Interviewer: What is the target, and where does the binder sit?

Designer: The target is Group-Specific protein, possibly a single domain of it. An antibody Fv sits across several of its helices and adjoining loops, a surface mixing hydrophobic and charged side chains. The structures are models, so every effect on binding is predicted rather than measured.

Interviewer: The target sequence is: MNMKKMIETIEATKMTDEELSIAHLHQKLVKLYSQKNVAHYTELLKYILSLSVQLDLHFVLKYFGVRPVVAIDERMQFQEIFKCLANKDDNGEWFLNFVSLYVGLIVVLHFDEKVIERSFFDDMVVGKGNEV

The starting antibody is: VH: EVQLVQSGAEVKKPGSSVKVSCKASGYAFEYLFLHWVRQAPGQSLEWIGYIDPGNGTTDYNQKFKNRATLTVDNPTNTAYMELSSLRSEDTAFYYCVNQTIFFTYWGQGTLVTVSS VL: DIQLTQSPSTLSASVGDRVTITCRASESDGESEESFFTWFQQKPGKAPKLLMYAGRLRSSGVPSRFSGSGSGTEFTLTISSLQPDDFATYYCQQTKDKKDSFGQGTKVEVK

Predicted starting complex, target first:
């Protein structure tokens, strides 16, 4: 999954200055937990990558890449993700850990990275000439 | 978090081989990316190579590529570094290291002593 | 492959001093932001401990007196007010195409 291109797209579109928050992150995660589909995954992924820019952590994701952190099953994966949100630190390591666990969800939910990547960029198309 | 536990210290004769083990726990082994690094007494760190347990892909520092062999045993969550044709200059601490985008987790190290 | 050179190799300092250690790469690893350096602290008989990553980010539990800055082929580690616990050897590291390179180390000694 091409994190660099995804983040560059978010930066170029100048996402609204809406305050991004951990509370909203948590709410979207519960939504995904309740209905585990590509649309909910992609919506939260966009939120997470937008939050990375606000936190000034996006350069780590763009240039180091993301290795998934994969628990033994879906239940444990979500448990680790919620635990990560509960143990926020001041230096942003919680967020970087959260991203690795979130990418690991692709594996345990048996999603296709190509489908998610396509869904992300399709949602980011604003408008041009004949396609608006 | 990932925990890396290495095998114990070894004393070897020149010309022999050593095989150091690194048992990983905490997460799915096939998604860990493992490096091997050594440090001779009073010297800098030297990168030996890496292995991806998910597909068995390896790459080596040129200095070691004819003598070092990195392998994994996925059922036991264990990585191995074998170094052959040992010389006294190979006396060092040998470390397995997991490097994610955020963290580097080091094993406790394995002292390999090569002496006549 | 990338060669990393640290300066100085040895540094004598007193508690309270400002300490600066420089790491230079022999070449850029592609883009201006890809030359991120990792810093390790090592004390005798111990494994290296992650100190800084991505050039300027502190690892969990690392005191705020440690900071990193730089870009391209040069990064610096600064200790704003040296403490007794900071006498150690410091290594920079960089990964390019999954290959690791380490600097030769900088030993910070009590004066």
């Amino acid at each position: 999954m091409n994190m660099k291109k995804m983040i560059e797209t978010i930066e170029a579109t100048k996402m609204t200055d809406e305050e991004l928050s951990i509370a909203h992150l948590h709410q979207k995660l519960v939504k995904l937990y309740s209905q585990k589909n590509v649309a909910h995954y992609t919506e939260l992924l966009k939120y997470i990558l937008s939050l990375s820019v606000q936190l000034d952590l996006h350069f780590v994701l763009k240039y180091f890449g993301v290795r998934p952190v994969v628990a033994i099953d879906e239940r444990m994966q979500f448990q680790e993700i919620f635990k990560c949100l509960a143990n926020k630190d001041d230096n942003g390591e919680w967020f970087l850990n959260f991203v690795s666990l979130y990418v690991g969800l692709i594996v345990v939910l048996h999603f296709d990275e190509k489908v998610i990547e396509r869904s992300f960029f399709d949602d980011m198309v604003v408008g041009k000439g004949n396609e608006v | 978090e990932v925990q890396l536990v290495q095998s114990g210290a070894e004393v070897k004769k020149p010309g022999s081989s050593v095989k150091v083990s690194c048992k990983a726990s905490g997460y799915a082994f096939e998604y860990l990316f493992l490096h091997w690094v050594r440090q001779a007494p009073g010297q800098s760190l030297e990168w030996i190579g890496y292995i991806d347990p998910g597909n068995g892909t390896t790459d080596y520092n040129q200095k070691f590529k004819n003598r070092a062999t990195l392998t994994v045993d996925n059922p036991t969550n264990t990585a191995y570094m074998e170094l052959s044709s040992l010389r006294s200059e190979d006396t060092a601490f040998y470390y397995c290291v997991n490097q994610t985008i955020f963290f580097t987790y080091w094993g406790q190290g394995t002292l390999v002593t090569v002496s006549s | 492959d990338i060669q990393l050179t640290q300066s100085p190799s040895t540094l004598s300092a007193s508690v309270g001093d400002r300490v600066t250690i420089t790491c230079r790469a022999s070449e850029s690893d592609g883009e201006s932001e890809e030359s991120f350096f990792t810093w390790f602290q090592q004390k005798p008989g111990k494994a290296p401990k992650l100190l800084m990553y991505a050039g300027r980010l502190r690892s969990s539990g690392v005191p705020s007196r440690f900071s990193g800055s730089g870009s391209g082929t040069e990064f610096t580690l600064t200790i704003s007010s040296l403490q007794p616990d900071d006498f150690a050897t410091y290594y920079c590291q960089q990964t390019k195409d999954k290959k690791d390179s380490f600097g030769q180390g900088t030993k910070v000694e009590v004066k």

How do they meet?

Designer: H: and L: mark the antibody's heavy and light chains, each numbered sequentially, and target residues have no prefix. CDR-H1 runs along the target loop around V70, CDR-H3 reaches F64 and L96, and the light chain covers F59 and Y63, with polar contacts to D56 and E93.

Interviewer: What happens with H:Y31W, H:F103Y and L:S59Q together?

Designer: They are expected to hurt badly. Originally H:Y31 rests on V70 and V107, H:F103 lies against E93, and L:S59 grazes N91 and E93. All three replacements are larger, so crowding is possible, but the candidate cannot be placed reliably on the target and the cause stays open. The starting design stays.

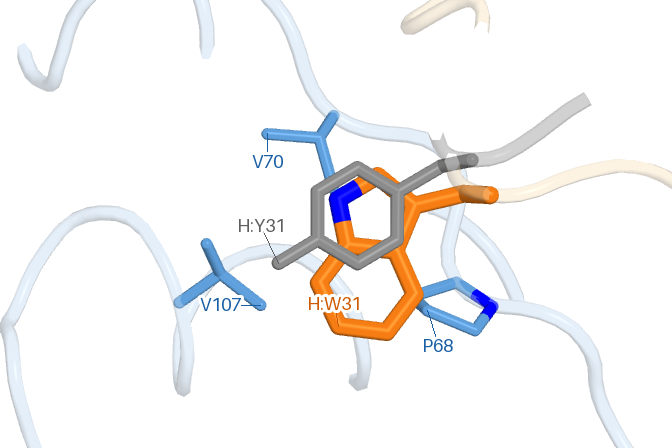
H:Y31W laid onto the earlier design's pose, with the old side chain gray, the new one orange, and target residues P68, V70 and V107 blue. Dashes in these pictures mark polar contacts in a single prediction; only those that persist from model to model count as bonds in the text.

Interviewer: What about H:F33Y, H:D52Q and H:F102I?

Designer: Predicted binding is essentially unchanged, so they are not kept. Tyrosine lies against R67 as H:F33 does, and isoleucine preserves the hydrophobic contact of H:F102 with L96. Glutamine gives up only a marginal contact with R67, while L:A54 leaves F64.

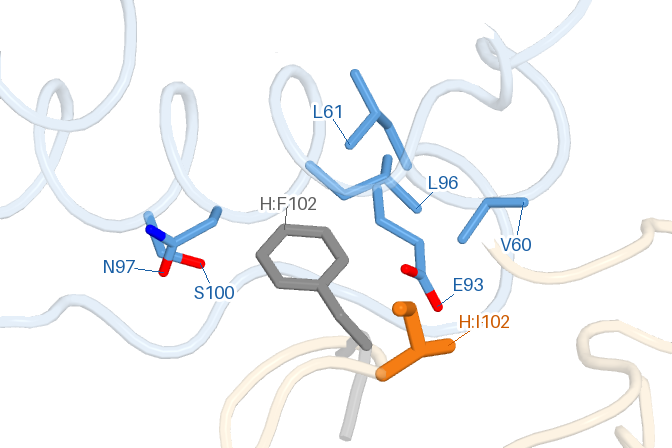
H:F102I among target residues V60, L61, L96 and N97.

Interviewer: And H:A28L alone?

Designer: This substitution is expected to help. In CDR-H1, alanine already touches V70 and forms a backbone hydrogen bond with it. Leucine keeps both and also reaches I72, probably burying more of this hydrophobic loop. Elsewhere, H:T100 gains a backbone bond to R67, though the light chain loses some contact. This becomes the best design so far.

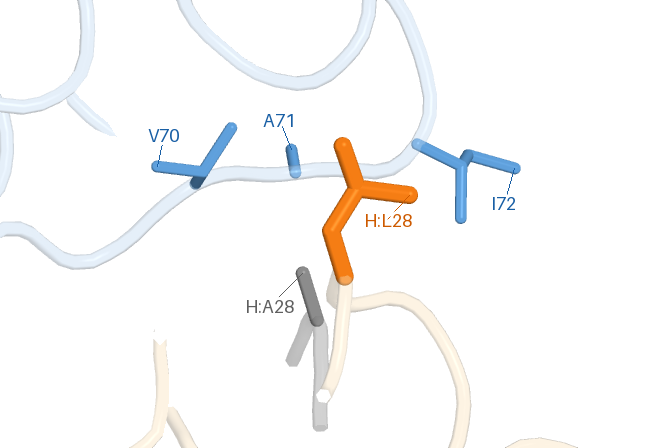
H:A28L beside target residues V70, A71 and I72.

Interviewer: On that design, what does H:L32N do?

Designer: It is expected to hurt severely and is dropped. H:L32 has no stable contact with the target, and the candidate has no trustworthy bound arrangement, so contacts cannot explain it. Perhaps leucine supports the shape of CDR-H1 in a way polar asparagine cannot.

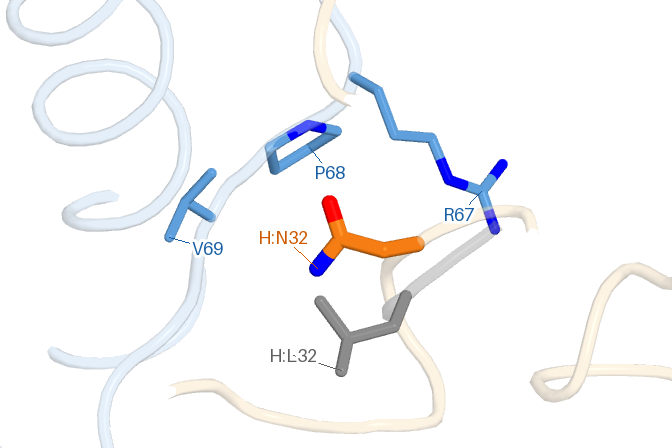
H:L32N near target residues R67, P68 and V69.

Interviewer: How do H:Q99W, H:I101H and L:F36M fare?

Designer: The combination is expected to hurt and is set aside. In CDR-H3, H:I101 nestles against F64, V66 and L96, whereas histidine lies along G65, V66 and R67, bonding to the R67 backbone. Trading hydrophobic burial for a polar bond may cost something, though no substitution is isolated. H:W99 only skims R67, like the glutamine, and L:M36 keeps F59 and F64 while adding Y63.

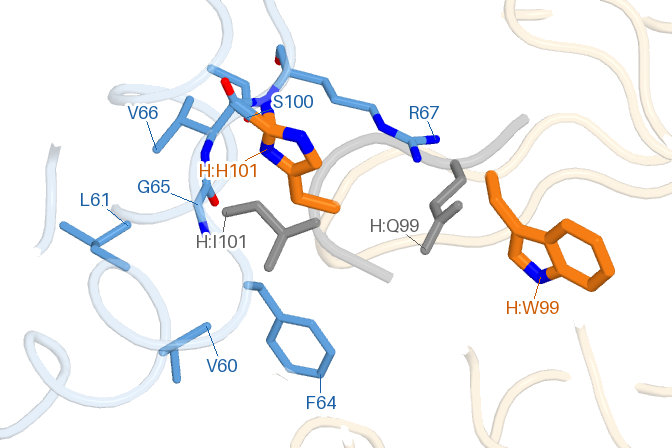
H:I101H and H:Q99W with target residues F64, G65, V66 and R67.

Interviewer: Take H:G26A, H:L28S and L:R56T.

Designer: These are expected to hurt, and none is retained. The backbone bonds to I72 and V70 survive, but serine loses leucine's side-chain contacts with both residues. In CDR-L2, threonine loses arginine's salt bridge to D56 and its contact with F59. Either shortened side chain could be responsible.

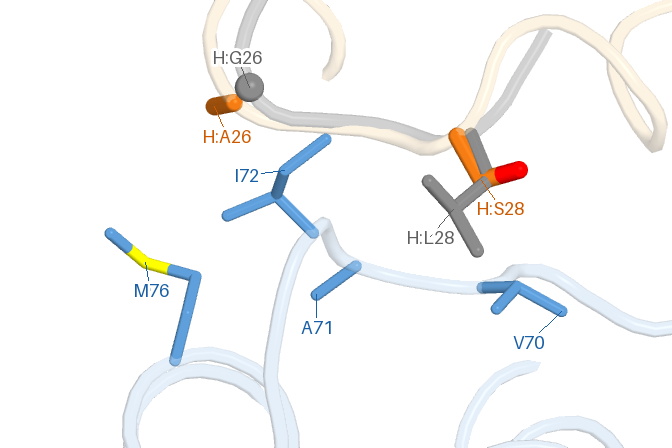
H:L28S and H:G26A beside target residues V70, I72 and M76.

Interviewer: What follows from H:T100S, H:Y105F and L:Y53H?

Designer: Together they are expected to hurt. The backbone bond from H:T100 to R67 disappears, as does the faint contact of H:Y105 with N97. In the framework, L:Y53 leans on L96, while histidine hydrogen-bonds to E93 instead. That new bond apparently does not cover the losses, and the best design so far stands.

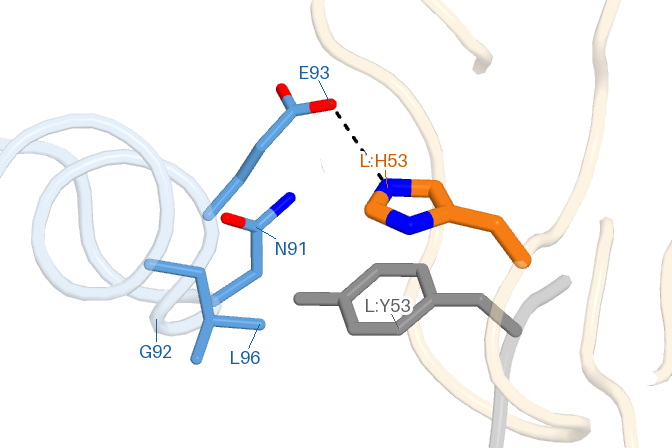
L:Y53H with target residues N91, E93 and L96.

Interviewer: And L:S59R by itself?

Designer: It is expected to make little difference and is left out. Serine hydrogen-bonds to E93 and has a backbone bond with N91, while arginine forms a salt bridge to E93. This looks like an even exchange of polar interactions.

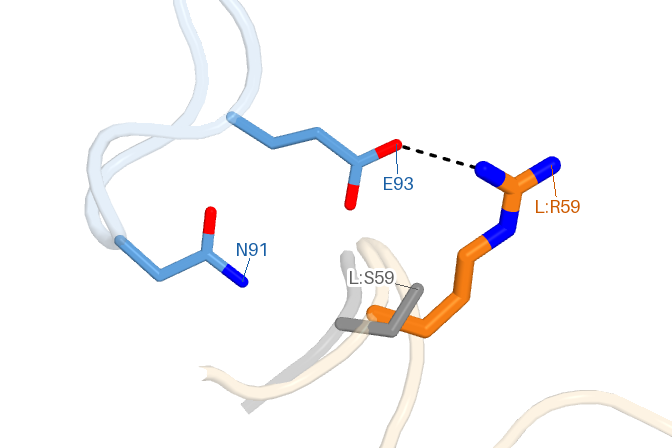
L:S59R beside target residues N91 and E93.

Interviewer: What about H:G26K, H:N55E and L:F36A?

Designer: This set is expected to help, and all three carry forward. Lysine keeps the backbone bond to I72 and adds a salt bridge to E80, despite the positive K83 nearby. Its neighbour H:Y27 also settles against E80. H:E55, like the asparagine, makes no lasting contact, and L:A36 retains F64 but loses F59. The salt bridge is a plausible contributor, but this candidate cannot separate the three.

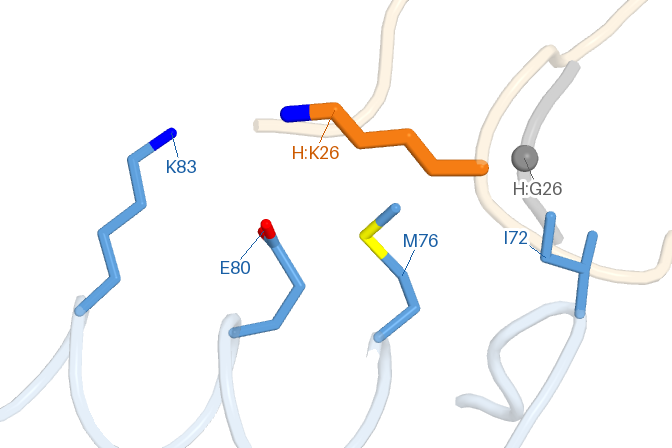
H:G26K among target residues I72, M76, E80 and K83.

Interviewer: What does H:L32N do in this background?

Designer: Again it is expected to hurt, though less severely, and leucine stays. Leucine only brushes R67 and V69, whereas asparagine bonds to the P68 backbone and H:Y31 gains contact with P68. Added contacts do not explain a worse result, which fits a structural role for leucine within the antibody.

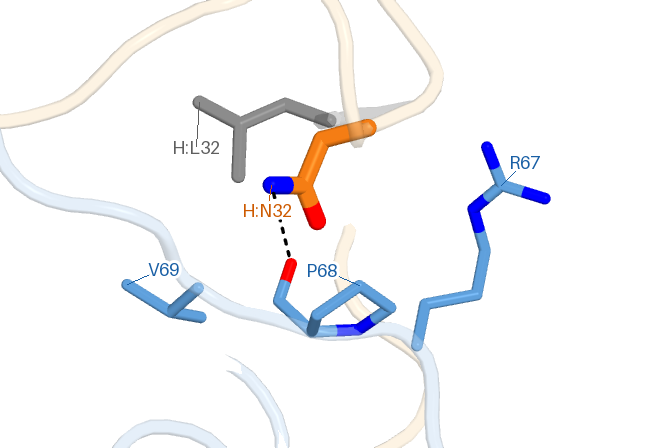
H:L32N alongside target residues R67, P68 and V69.

Interviewer: Consider H:K26D, H:I101G and L:E31L.

Designer: They are expected to hurt greatly and are discarded. Aspartate touches M76 but removes the salt bridge, leaving a negative charge in the neighbourhood of E80. Glycine gives up isoleucine's contacts with F64, G65 and V66, although H:F102 takes over the latter two and L:L31 reaches F64. With that partial compensation, the charge reversal is a reasonable but unproven suspect.

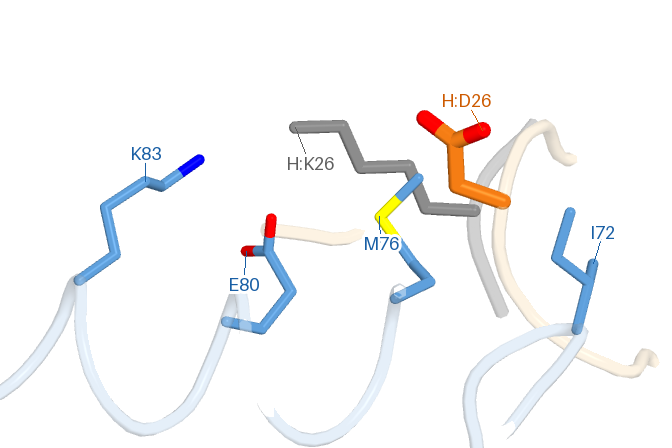
H:K26D with target residues I72, M76, E80 and K83.

Interviewer: How about H:K26G, L:R56Y and L:D100L?

Designer: This trio is expected to hurt, so nothing carries over. Glycine preserves the I72 backbone bond but loses the E80 salt bridge, and H:Y27 also lets go of E80. Tyrosine loses the contact of L:R56 with F59 and merely grazes D56. Neither residue at L:100 engages the target. The result is consistent with E80 mattering, though F59 may matter too.

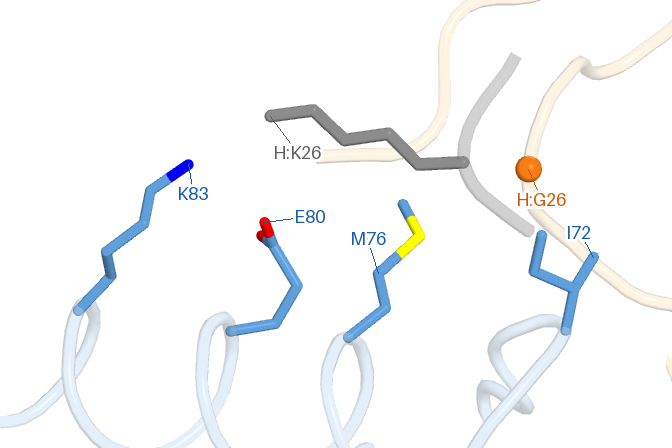
H:K26G near target residues I72, M76, E80 and K83.

Interviewer: And L:R58L?

Designer: No real change is expected, so arginine remains. Both residues make only glancing contact with N91, suggesting that the charge contributes little here.

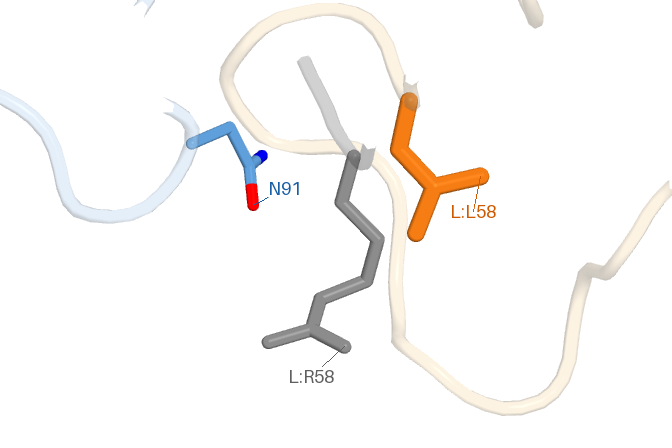
L:R58L beside target residue N91.

Interviewer: What happens with H:I101G, H:F102P and H:F103L?

Designer: These CDR-H3 substitutions are expected to help, giving a new best design so far. Glycine surrenders most of isoleucine's contact, but proline keeps V60 and exchanges L96 for F64. Leucine lies against E93, where phenylalanine lay against V69 and N97, and H:Y105 gains a hydrogen bond to E93. Flexible glycine beside rigid proline may let the loop turn differently. H:I101G also appears in a much poorer candidate, so it cannot be called helpful on its own.

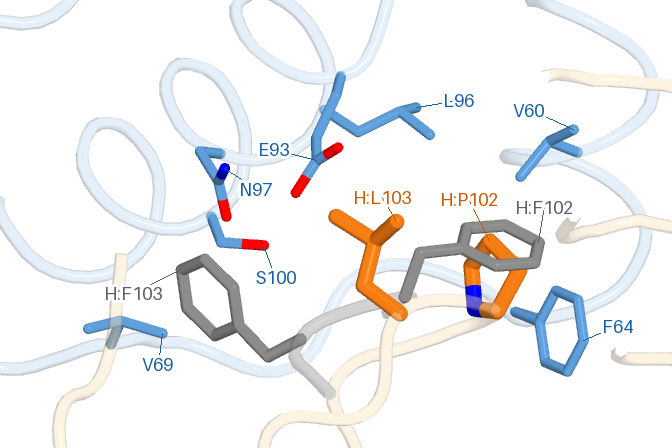
H:F102P and H:F103L among target residues V60, F64, E93 and L96.

Interviewer: What about H:Y27R, H:L32I and L:S60K?

Designer: They are expected to hurt a great deal and are rejected. H:Y27 fits among V69, V70, A71, E80 and L101 and hydrogen-bonds to E80. Arginine keeps only V69, and the neighbouring backbone bond to I72 goes too. H:I32 loses leucine's faint contacts, while L:K60 keeps the E93 backbone bond but leaves D89. Losing the aromatic ring seems the likeliest cause, although it is not isolated.

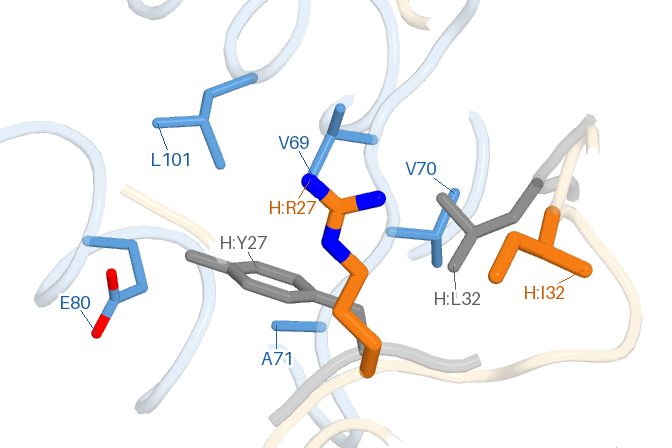
H:Y27R and H:L32I with target residues V69, V70, A71, E80 and L101.

Interviewer: Which design comes out best overall?

Designer: The one carrying H:G26K, H:A28L, H:N55E, H:I101G, H:F102P, H:F103L and L:F36A. It is predicted to bind far better than the start, with a confidently modelled interface.

Its sequence is: VH: EVQLVQSGAEVKKPGSSVKVSCKASKYLFEYLFLHWVRQAPGQSLEWIGYIDPGEGTTDYNQKFKNRATLTVDNPTNTAYMELSSLRSEDTAFYYCVNQTGPLTYWGQGTLVTVSS VL: DIQLTQSPSTLSASVGDRVTITCRASESDGESEESAFTWFQQKPGKAPKLLMYAGRLRSSGVPSRFSGSGSGTEFTLTISSLQPDDFATYYCQQTKDKKDSFGQGTKVEVK

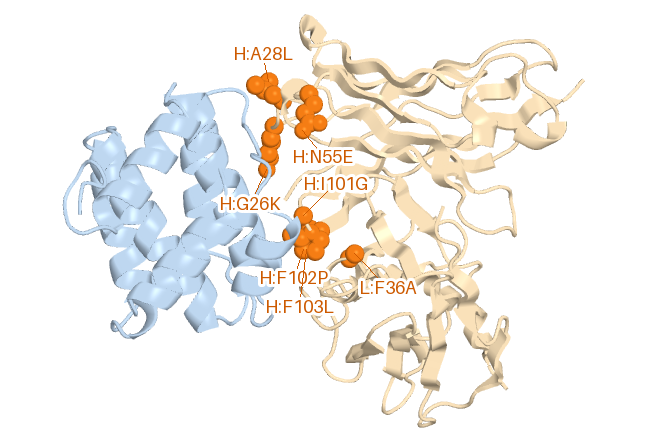
The whole final complex, with the target pale blue, the binder pale orange and side chains that differ from the start as orange spheres.

Interviewer: What does this target want from a binder?

Designer: The predictions favor a CDR-H1 that pairs its backbone with V70 and I72 and covers that loop with hydrophobic side chains. Leucine at H:28 has the cleanest support, as the only substitution expected to help on its own. Combined substitutions point to tyrosine at H:27 and a positive side chain at H:26, both engaging E80.

In CDR-H3, they favor glycine, proline and leucine together at H:101 to H:103, maintaining hydrophobic contact with V60 and F64 while H:Y105 bonds to E93 and N97. On the light chain, the favored design keeps L:R56 against D56 and F59, L:Y53 against L96, and small polar residues at L:59 and L:60 beside E93.

The clearest thing to avoid is asparagine at H:32, even though the leucine there hardly meets the target. With less certainty, the predictions also argue against an acid at H:26, arginine at H:27, serine at H:28, and exchanging hydrophobic contact at L96 for a histidine's hydrogen bond.